The nanobody in this run covers a patch of helices and loops on a fungal enzyme, bis(5'-nucleosyl)-tetraphosphatase (asymmetrical). The surface mixes aromatic and other nonpolar side chains with charged groups and exposed backbone.

The target sequence: MPKQLYFSKFPVGSQVFYRTKLSAAFVNLKPILPGHVLVIPQRAVPRLKDLTPSELTDLFTSVRKVQQVIEKVFSASASNIGIQDGVDAGQTVPHVHVHIIPRKKADFSENDLVYSELEKNEGNLASLYLTGNERYAGDERPPTSMRQAIPKDEDRKPRTLEEMEKEAQWLKGYFSEEQEKE

The starting nanobody: QVQLQESGGGLVQAGESLRLSCAASGGTSSIALMGWFRQAPGKEREFVASIYVFGPTTYAMDFVKGRFTISRDNSKNTLYLQMNSLKPEDTAVYYCAAGRTYGRLDRAEYYDYWGQGTQVTVSS

The predicted pose of the binder on its target:
């Protein structure tokens, strides 16, 4: 049987750009900022406490590796790394997932705005995967200034499967390039 | 090798519109950014607008806000710049550019490939 990667019950194999024996990283349906990705244990368990020590170690080693590449590729100077561990923390998909959000100077008008956007993103995550909403195939959006605040969650739209697959393939090459530098 | 070819430039009167096109060919799967820059005679090349090809993210400079719209046809690997309400100060050679990494959208050093340019001339 081919081994499809699942995020909870949702197939995400075409979104994956980095994979270890115990973990995987994939591009986001509705990123808050360019480069907003997720890192998960491959076993679909809902809470950090459900991970074995080996799974926990591999997960956070993968987070660090993914963060380093994402910061380089997206020319970021910092990252927000966050976990909503449990329903009362806002988790809506019952599968441990670590958000990585690359940050640049002045990407929000105030640094703390990312937290409210992440809360909204996490709260809607399950419904985004369940609805299968029609994704943008192209974009003729009005231009915005370089310093405009990041669009509110309700003004962003999910990406198409094709857009995510192409982004994943593009990112995958940077992990091979990192290895070749050795 | 990625190649970029601009078209749609020309001579127009102030207040009129033009639509520029940029066709990308060759290894286009490696492109993450596409954008437009312009250069008036005797001036430095200046950023106009760009788009992240894997999502809906676009950026444009304030001086063109509300007048110019950037868009992309993913199926044809073609970038567009719709320019409305043109002014004589918009007269320039317009360059299509593409980059392999996200980088800074407004900085030419993050764009690896450049077209030959298309002249836009706006008469008063």
């Amino acid at each position: 049987m081919p081994k499809q990667l699942y995020f909870s019950k949702f197939p995400v194999g075409s979104q994956v750009f980095y994979r270890t024996k115990l973990s995987a990283a994939f591009v986001n349906l509705k990123p808050i900022l360019p480069g907003h990705v997720l890192v998960i244990p491959q076993r679909a368990v809902p809470r950090l406490k459900d991970l074995t020590p080996s799974e926990l170690t591999d997960l956070f080693t993968s987070v660090r590796k993914v963060q380093q590449v994402i910061e380089k590729v997206f020319s970021a100077s910092a990252s927000n790394i966050g976990i909503q561990d449990g329903v009362d923390a806002g988790q809506t998909v019952p599968h441990v997932h670590v958000h990585i959000i690359p940050r640049k100077k002045a990407d929000f008008s105030e640094n703390d705005l990312v937290y409210s956007e992440l809360e909204k993103n996490e709260g809607n995550l399950a419904s985004l995967y369940l609805t299968g909403n029609e994704r943008y195939a192209g974009d003729e959006r009005p231009p915005t200034s370089m310093r405009q605040a990041i669009p509110k969650d309700e003004d962003r739209k999910p990406r198409t499967l094709e857009e995510m697959e192409k982004e994943a393939q593009w990112l995958k090459g940077y992990f091979s390039e990192e290895q070749e530098k050795e | 090798q990625v190649q970029l070819q601009e078209s749609g430039g020309g001579l127009v009167q102030a207040g009129e519109s033009l639509r520029l096109s940029c066709a990308a060919s060759g290894g286009t799967s490696s492109i993450a950014l596409m954008g437009w820059f312009r250069q008036a005679p005797g001036k430095e090349r200046e950023f106009v607008a760009s788009i992240y090809v894997f999502g809906p993210t676009t950026y444009a400079m304030d001086f063109v806000k509300g007048r110019f719209t950037i868009s992309r046809d993913n199926s044809k690997n073609t970038l567009y710049l719709q320019m409305n309400s043109l002014k004589p100060e918009d007269t320039a050679v317009y360059y299509c550019a593409a980059g392999r990494t996200y980088g800074r959208l407004d900085r030419a050093e993050y764009y690896d490939y450049w077209g030959q340019g298309t002249q836009v001339t706006v008469s008063s």

Residues are numbered sequentially along each chain, without an antibody numbering scheme. All structures and binding outcomes here are predictions drawn from modelled interfaces, not measurements. Each design edits the parent sequence, meaning the best so far, and is compared with it.

## Design 1: position 52

What does Y52H do? The binder's Tyr52, in CDR2, rests against the target's Phe74 and hydrogen-bonds to Glu167.

The design ranks far worse, and the model cannot place the binder reliably. Histidine is shorter than tyrosine and probably cannot serve both partners.

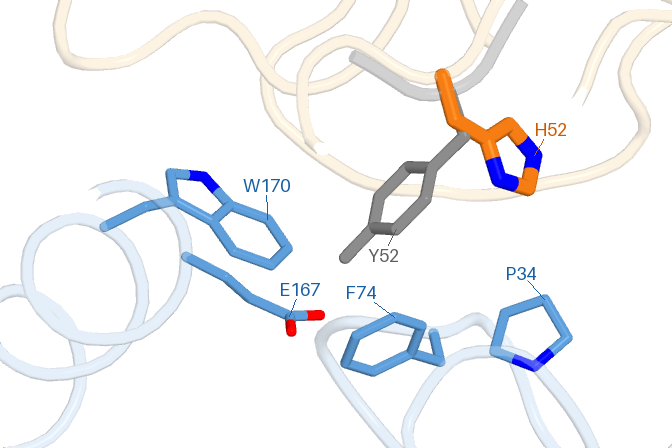
Y52H near the target's Phe74 and Glu167, with the old side chain gray, the new one orange and target residues blue. Dashes in these pictures mark polar contacts in a single prediction; the discussion ignores those that don't recur across predictions.

## Design 2: position 57

How does T57H fare? The binder's Thr57, also in CDR2, only grazes the target's Pro34.

The ranking is essentially unchanged, so the parent sequence stays. His57 reaches the target's Leu33 and Pro34, and the binder's Tyr52 settles against Glu167. Contacts with the target's Pro143 and Glu140 disappear, perhaps cancelling those gains.

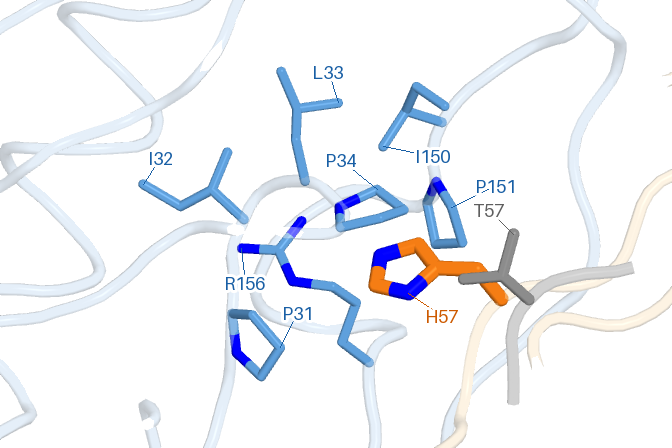
T57H beside the target's Pro31 to Pro34.

## Design 3: positions 57, 105 and 106

What comes of combining T57V, L105T and D106R? The binder's Thr57 brushes the target's Pro34, while Leu105 and Asp106 in CDR3 lie against its Met146.

The modelled interaction gets weaker. The binder shifts, Val57 only skims the target, and neither CDR3 replacement keeps a lasting contact. CDR2 also loses a hydrogen bond to the target's Thr144. Uncovering Met146 may contribute, but no single edit can be blamed.

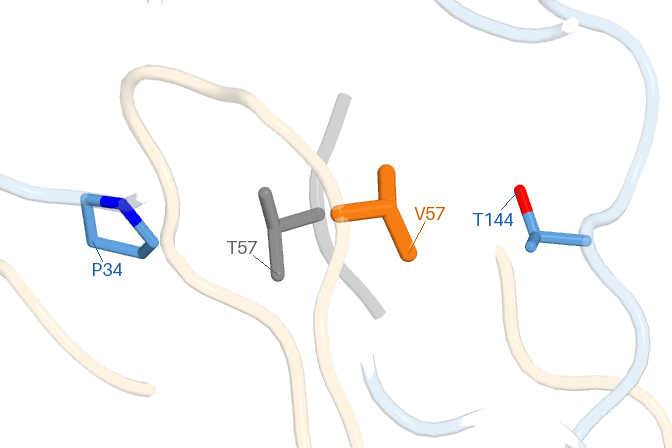
T57V with the target's Pro34 and Thr144.

## Design 4: position 56

What happens with P56G? The binder's Pro56, in CDR2, sits against the target's Arg141 and Arg159.

The calculation favors this design, and it becomes the parent sequence. The contacts do not explain why: Gly56 has no stable partner, and links to the target's Glu140, Pro143 and Thr144 are lost. Glycine allows backbone angles that proline forbids, so the loop may sit with less strain.

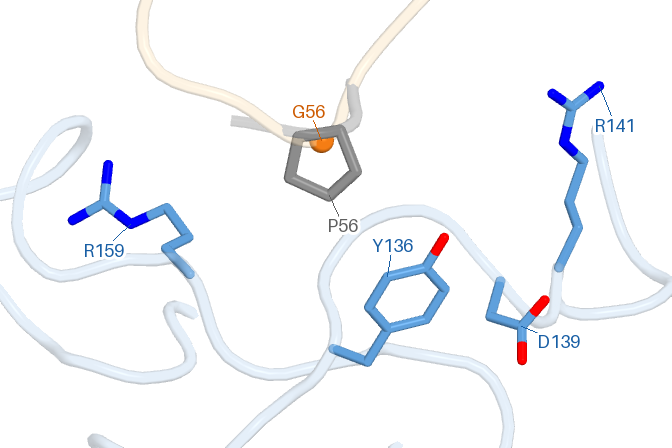
P56G near the target's Arg141 and Arg159.

## Design 5: position 57

What does T57W change? The binder's Thr57 still makes only glancing contact with the target's Pro34.

The edit is expected to enhance affinity and is carried forward. The binder repositions, with Trp57 lying on the target's Leu33 and Pro34. Histidine reached the same pair without benefit, though in an earlier parent sequence. Tryptophan's broader, less polar ring system probably covers this nonpolar loop more effectively.

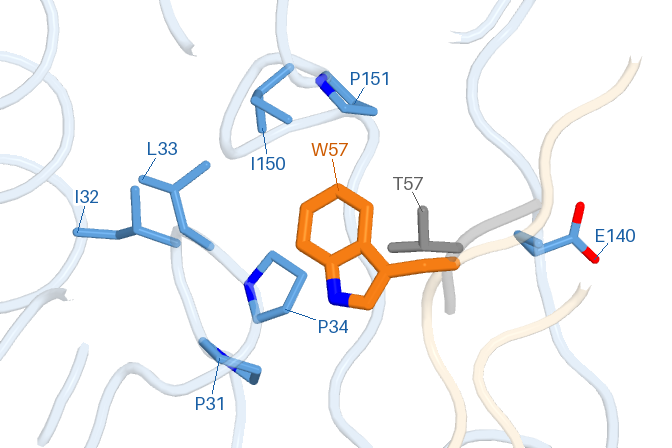
T57W beside the target's Pro31 to Pro34.

## Design 6: positions 58, 102 and 105

How do T58L, Y102P and L105M act together? The binder's Thr58 now has no lasting contact, and Leu105 just brushes the target's Met146. Tyr102, in CDR3, touches the target's Pro34 and Phe74 and uses its backbone to hydrogen-bond with Val73 and Ser75.

The modelled interaction gets stronger, and all three edits join the parent sequence. In a shifted pose, Leu58 contacts the target's Pro143 and Ser145 and forms backbone-to-backbone hydrogen bonds with Thr144 and Met146. Pro102 gives up the tyrosine's hydrogen bonds but nestles against Val73, Phe74 and Trp170. Met105 remains peripheral.

Nearby, the binder's Ile51 meets the target's Pro143, Gly56 pairs with the Thr144 backbone, and Tyr59 hydrogen-bonds to Arg147. This strand-like pairing along CDR2 plausibly explains the gain, although the edits' contributions cannot be separated.

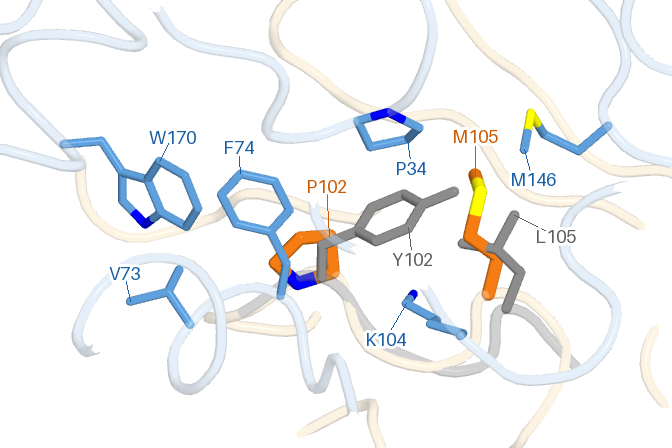
Y102P and L105M with the target's Val73, Phe74, Met146 and Trp170.

## Design 7: position 52

What follows from Y52F, which removes just a hydroxyl group? The binder's Tyr52 contacts the target's Phe74 and Glu167, hydrogen-bonding to the latter.

The edit is expected to reduce affinity sharply. Phe52 keeps both packing contacts but loses the hydrogen bond, probably leaving Glu167's carboxylate covered without that polar partner. Together with Y52H, this suggests that the site needs both tyrosine's reach and its hydroxyl.

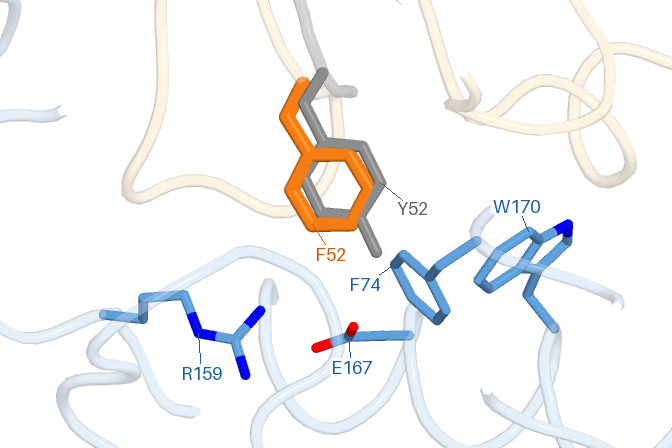
Y52F near the target's Phe74 and Glu167.

## Design 8: positions 52, 54 and 110

What about Y52P, F54Y and Y110G? The binder's Tyr52 bridges the target's Phe74 and Glu167. Phe54, in CDR2, lies across Lys166, Glu167 and Trp170, with its backbone hydrogen-bonded to Arg159. Tyr110, in CDR3, grazes Ser75.

The calculation strongly disfavors this set and finds no dependable binding arrangement. Losing Tyr52 could be enough, given the single edits there, so this says little about the other two changes.

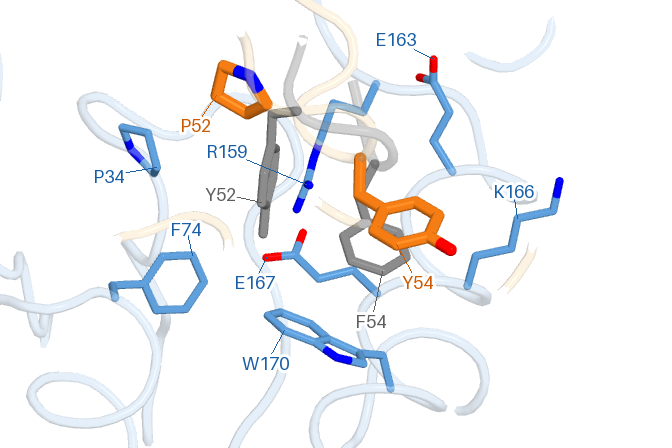
F54Y and Y52P with the target's Phe74, Lys166, Glu167 and Trp170.

## Design 9: position 33

Does L33I make a difference? The binder's Leu33, in CDR1, has no persistent contact with the target.

The design ranks about level with the parent sequence, which is retained. Ile33 also stays clear of the target, so this swap between similar side chains probably leaves the interface undisturbed.

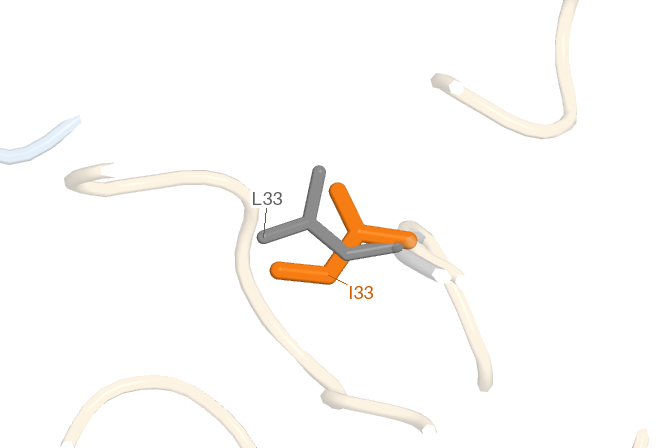
L33I, with no target residue close enough to draw.

## Design 10: positions 30, 59 and 110

Where do S30Q, Y59L and Y110L lead? The binder's Ser30, in CDR1, skims the target's Trp170, and Tyr110 skims Ser75. Tyr59 rests on Met146 and Arg147 and hydrogen-bonds to the arginine.

The combination is expected to hurt binding. Gln30 stays marginal and Leu110 loses touch. Leu59 keeps both neighbours but drops the hydrogen bond, a likely cause, though the edit is not tested alone.

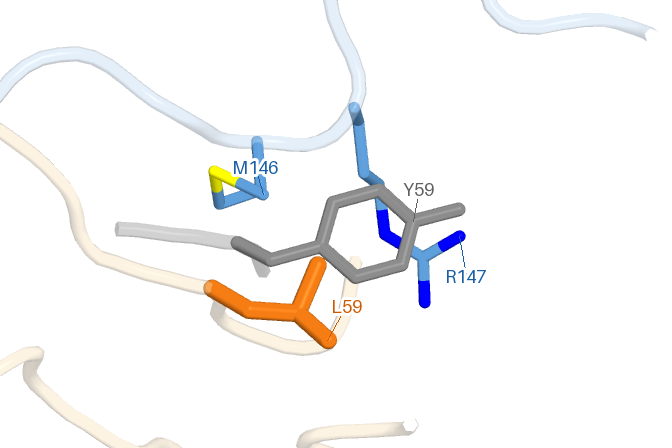
Y59L beside the target's Met146 and Arg147.

## Design 11: positions 54, 57 and 103

What is the effect of F54Q, W57L and G103P? The binder's Phe54 covers the target helix around Trp170, while Trp57 now spans Pro31 to Pro34 and Met146. Gly103's backbone hydrogen-bonds to the target's Lys104.

This design ranks much worse, with no trustworthy placement of the binder. Removing two aromatic surfaces while restricting the CDR3 backbone offers several possible causes.

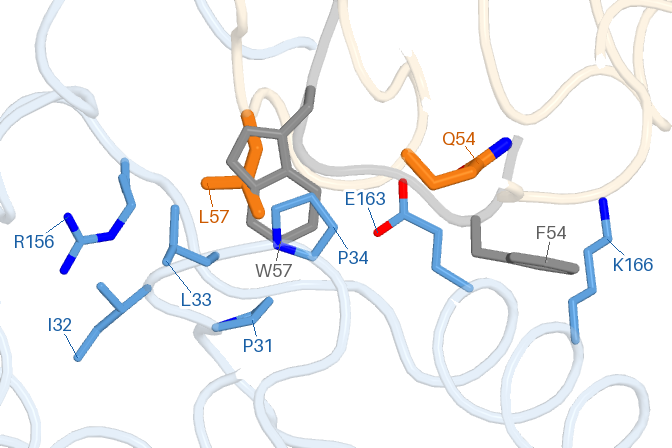
W57L and F54Q with the target's Pro31 to Pro34, Glu163 and Lys166.

## Design 12: positions 54, 59 and 100

How does the binder respond to F54P, Y59Q and R100T? Its Phe54 and the backbone of its Arg100 both engage the target's Trp170, while Tyr59 holds Met146 and Arg147.

The calculation heavily disfavors the result, and the docking is uncertain. Two contacting rings vanish, and proline may also distort CDR2.

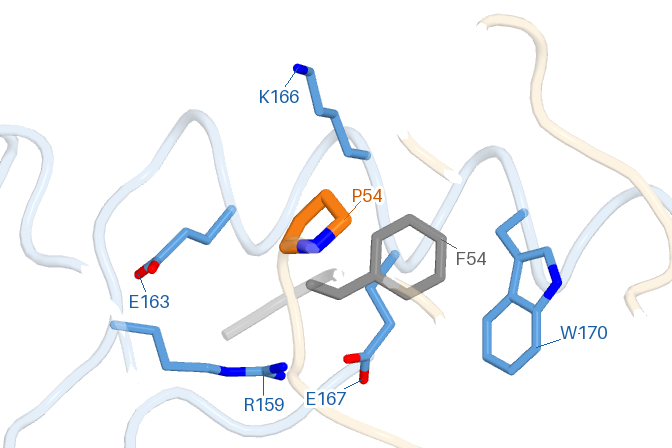
F54P near the target's Arg159, Lys166, Glu167 and Trp170.

## Design 13: positions 54, 56 and 110

What do F54S, G56Y and Y110D bring? The binder's Phe54 lies on the Trp170 helix, Gly56 pairs with the target's Thr144 backbone, and Tyr110 brushes Ser75.

These edits are expected to hurt considerably, and no convincing complex emerges. Serine offers little packing surface, and tyrosine may not suit the backbone shape that glycine adopts.

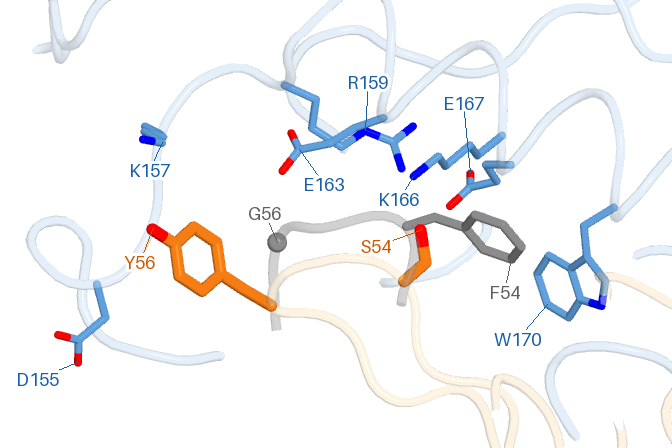
F54S and G56Y with the target's Arg159, Lys166, Glu167 and Trp170.

## Design 14: positions 54, 55 and 101

How do F54K, G55L and T101D fare? Beside Phe54 and its helix contacts, the binder's Gly55 lightly touches the target's Arg159 and Glu163. Thr101, in CDR3, rests on Val73.

The design ranks far below the parent sequence, and its position on the target is unresolved. Charges replace neutral packing groups at two sites, which may be costly, and leucine could crowd the loop.

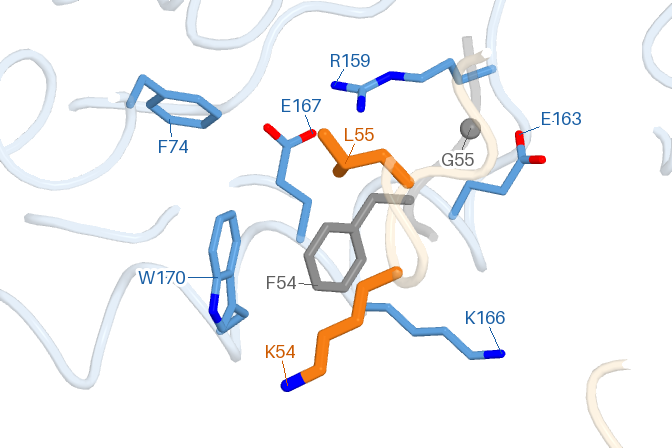
F54K and G55L near the target's Arg159, Glu163, Glu167 and Trp170.

## Design 15: positions 52, 55 and 59

What results from Y52R, G55Q and Y59K? The binder's Tyr52 and Tyr59 hydrogen-bond to the target's Glu167 and Arg147 respectively, while Gly55 grazes Arg159 and Glu163.

Predicted affinity falls steeply, and the model settles on no reliable pose. Arginine could in principle pair with Glu167, but probably cannot reproduce tyrosine's fit. Lys59 may also be repelled by Arg147.

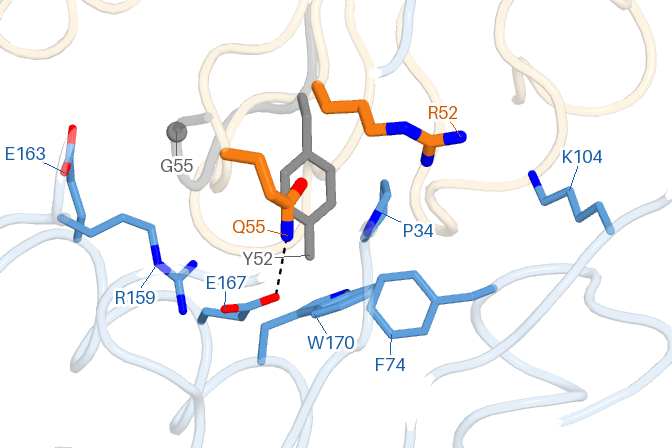
Y52R and G55Q with the target's Phe74, Arg159, Glu163 and Glu167.

## What this target wants

Design 6 is the overall best and ranks far above the start, with a confidently predicted interface. It carries P56G, T57W, T58L, Y102P and L105M.

Its sequence: QVQLQESGGGLVQAGESLRLSCAASGGTSSIALMGWFRQAPGKEREFVASIYVFGGWLYAMDFVKGRFTISRDNSKNTLYLQMNSLKPEDTAVYYCAAGRTPGRMDRAEYYDYWGQGTQVTVSS

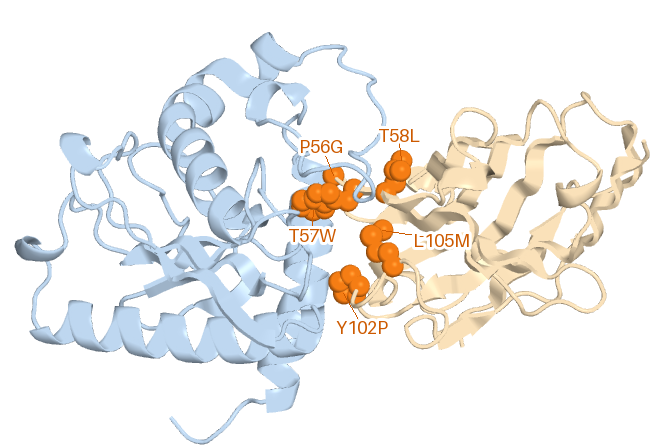
The final complex, with the target pale blue, the binder pale orange and side chains that differ from the start as orange spheres.

The predictions favor an interface led by the binder's CDR2. The clearest preference is tyrosine at 52, with its ring against the target's Phe74 and its hydroxyl at Glu167. Single edits also support glycine over proline at 56 and a broad aromatic at 57, covering the target's Pro31 to Pro34 loop.

Other preferences rest on combined edits. The binder's Phe54 covers the Trp170 helix, Leu58 runs along the target's Pro143 to Met146, and Tyr59 hydrogen-bonds to Arg147, which also forms a salt bridge with the framework's Asp62. In CDR3, compact Pro102 fits against the target's Val73, Phe74 and Trp170, flanked by backbone hydrogen bonds from Arg100 and Gly103.

The calculations argue most directly against replacing Tyr52, even with phenylalanine. They also disfavor every combination that replaces Phe54 or Tyr59, or adds bulk at Gly55 or Gly56, although none of those changes is tested alone.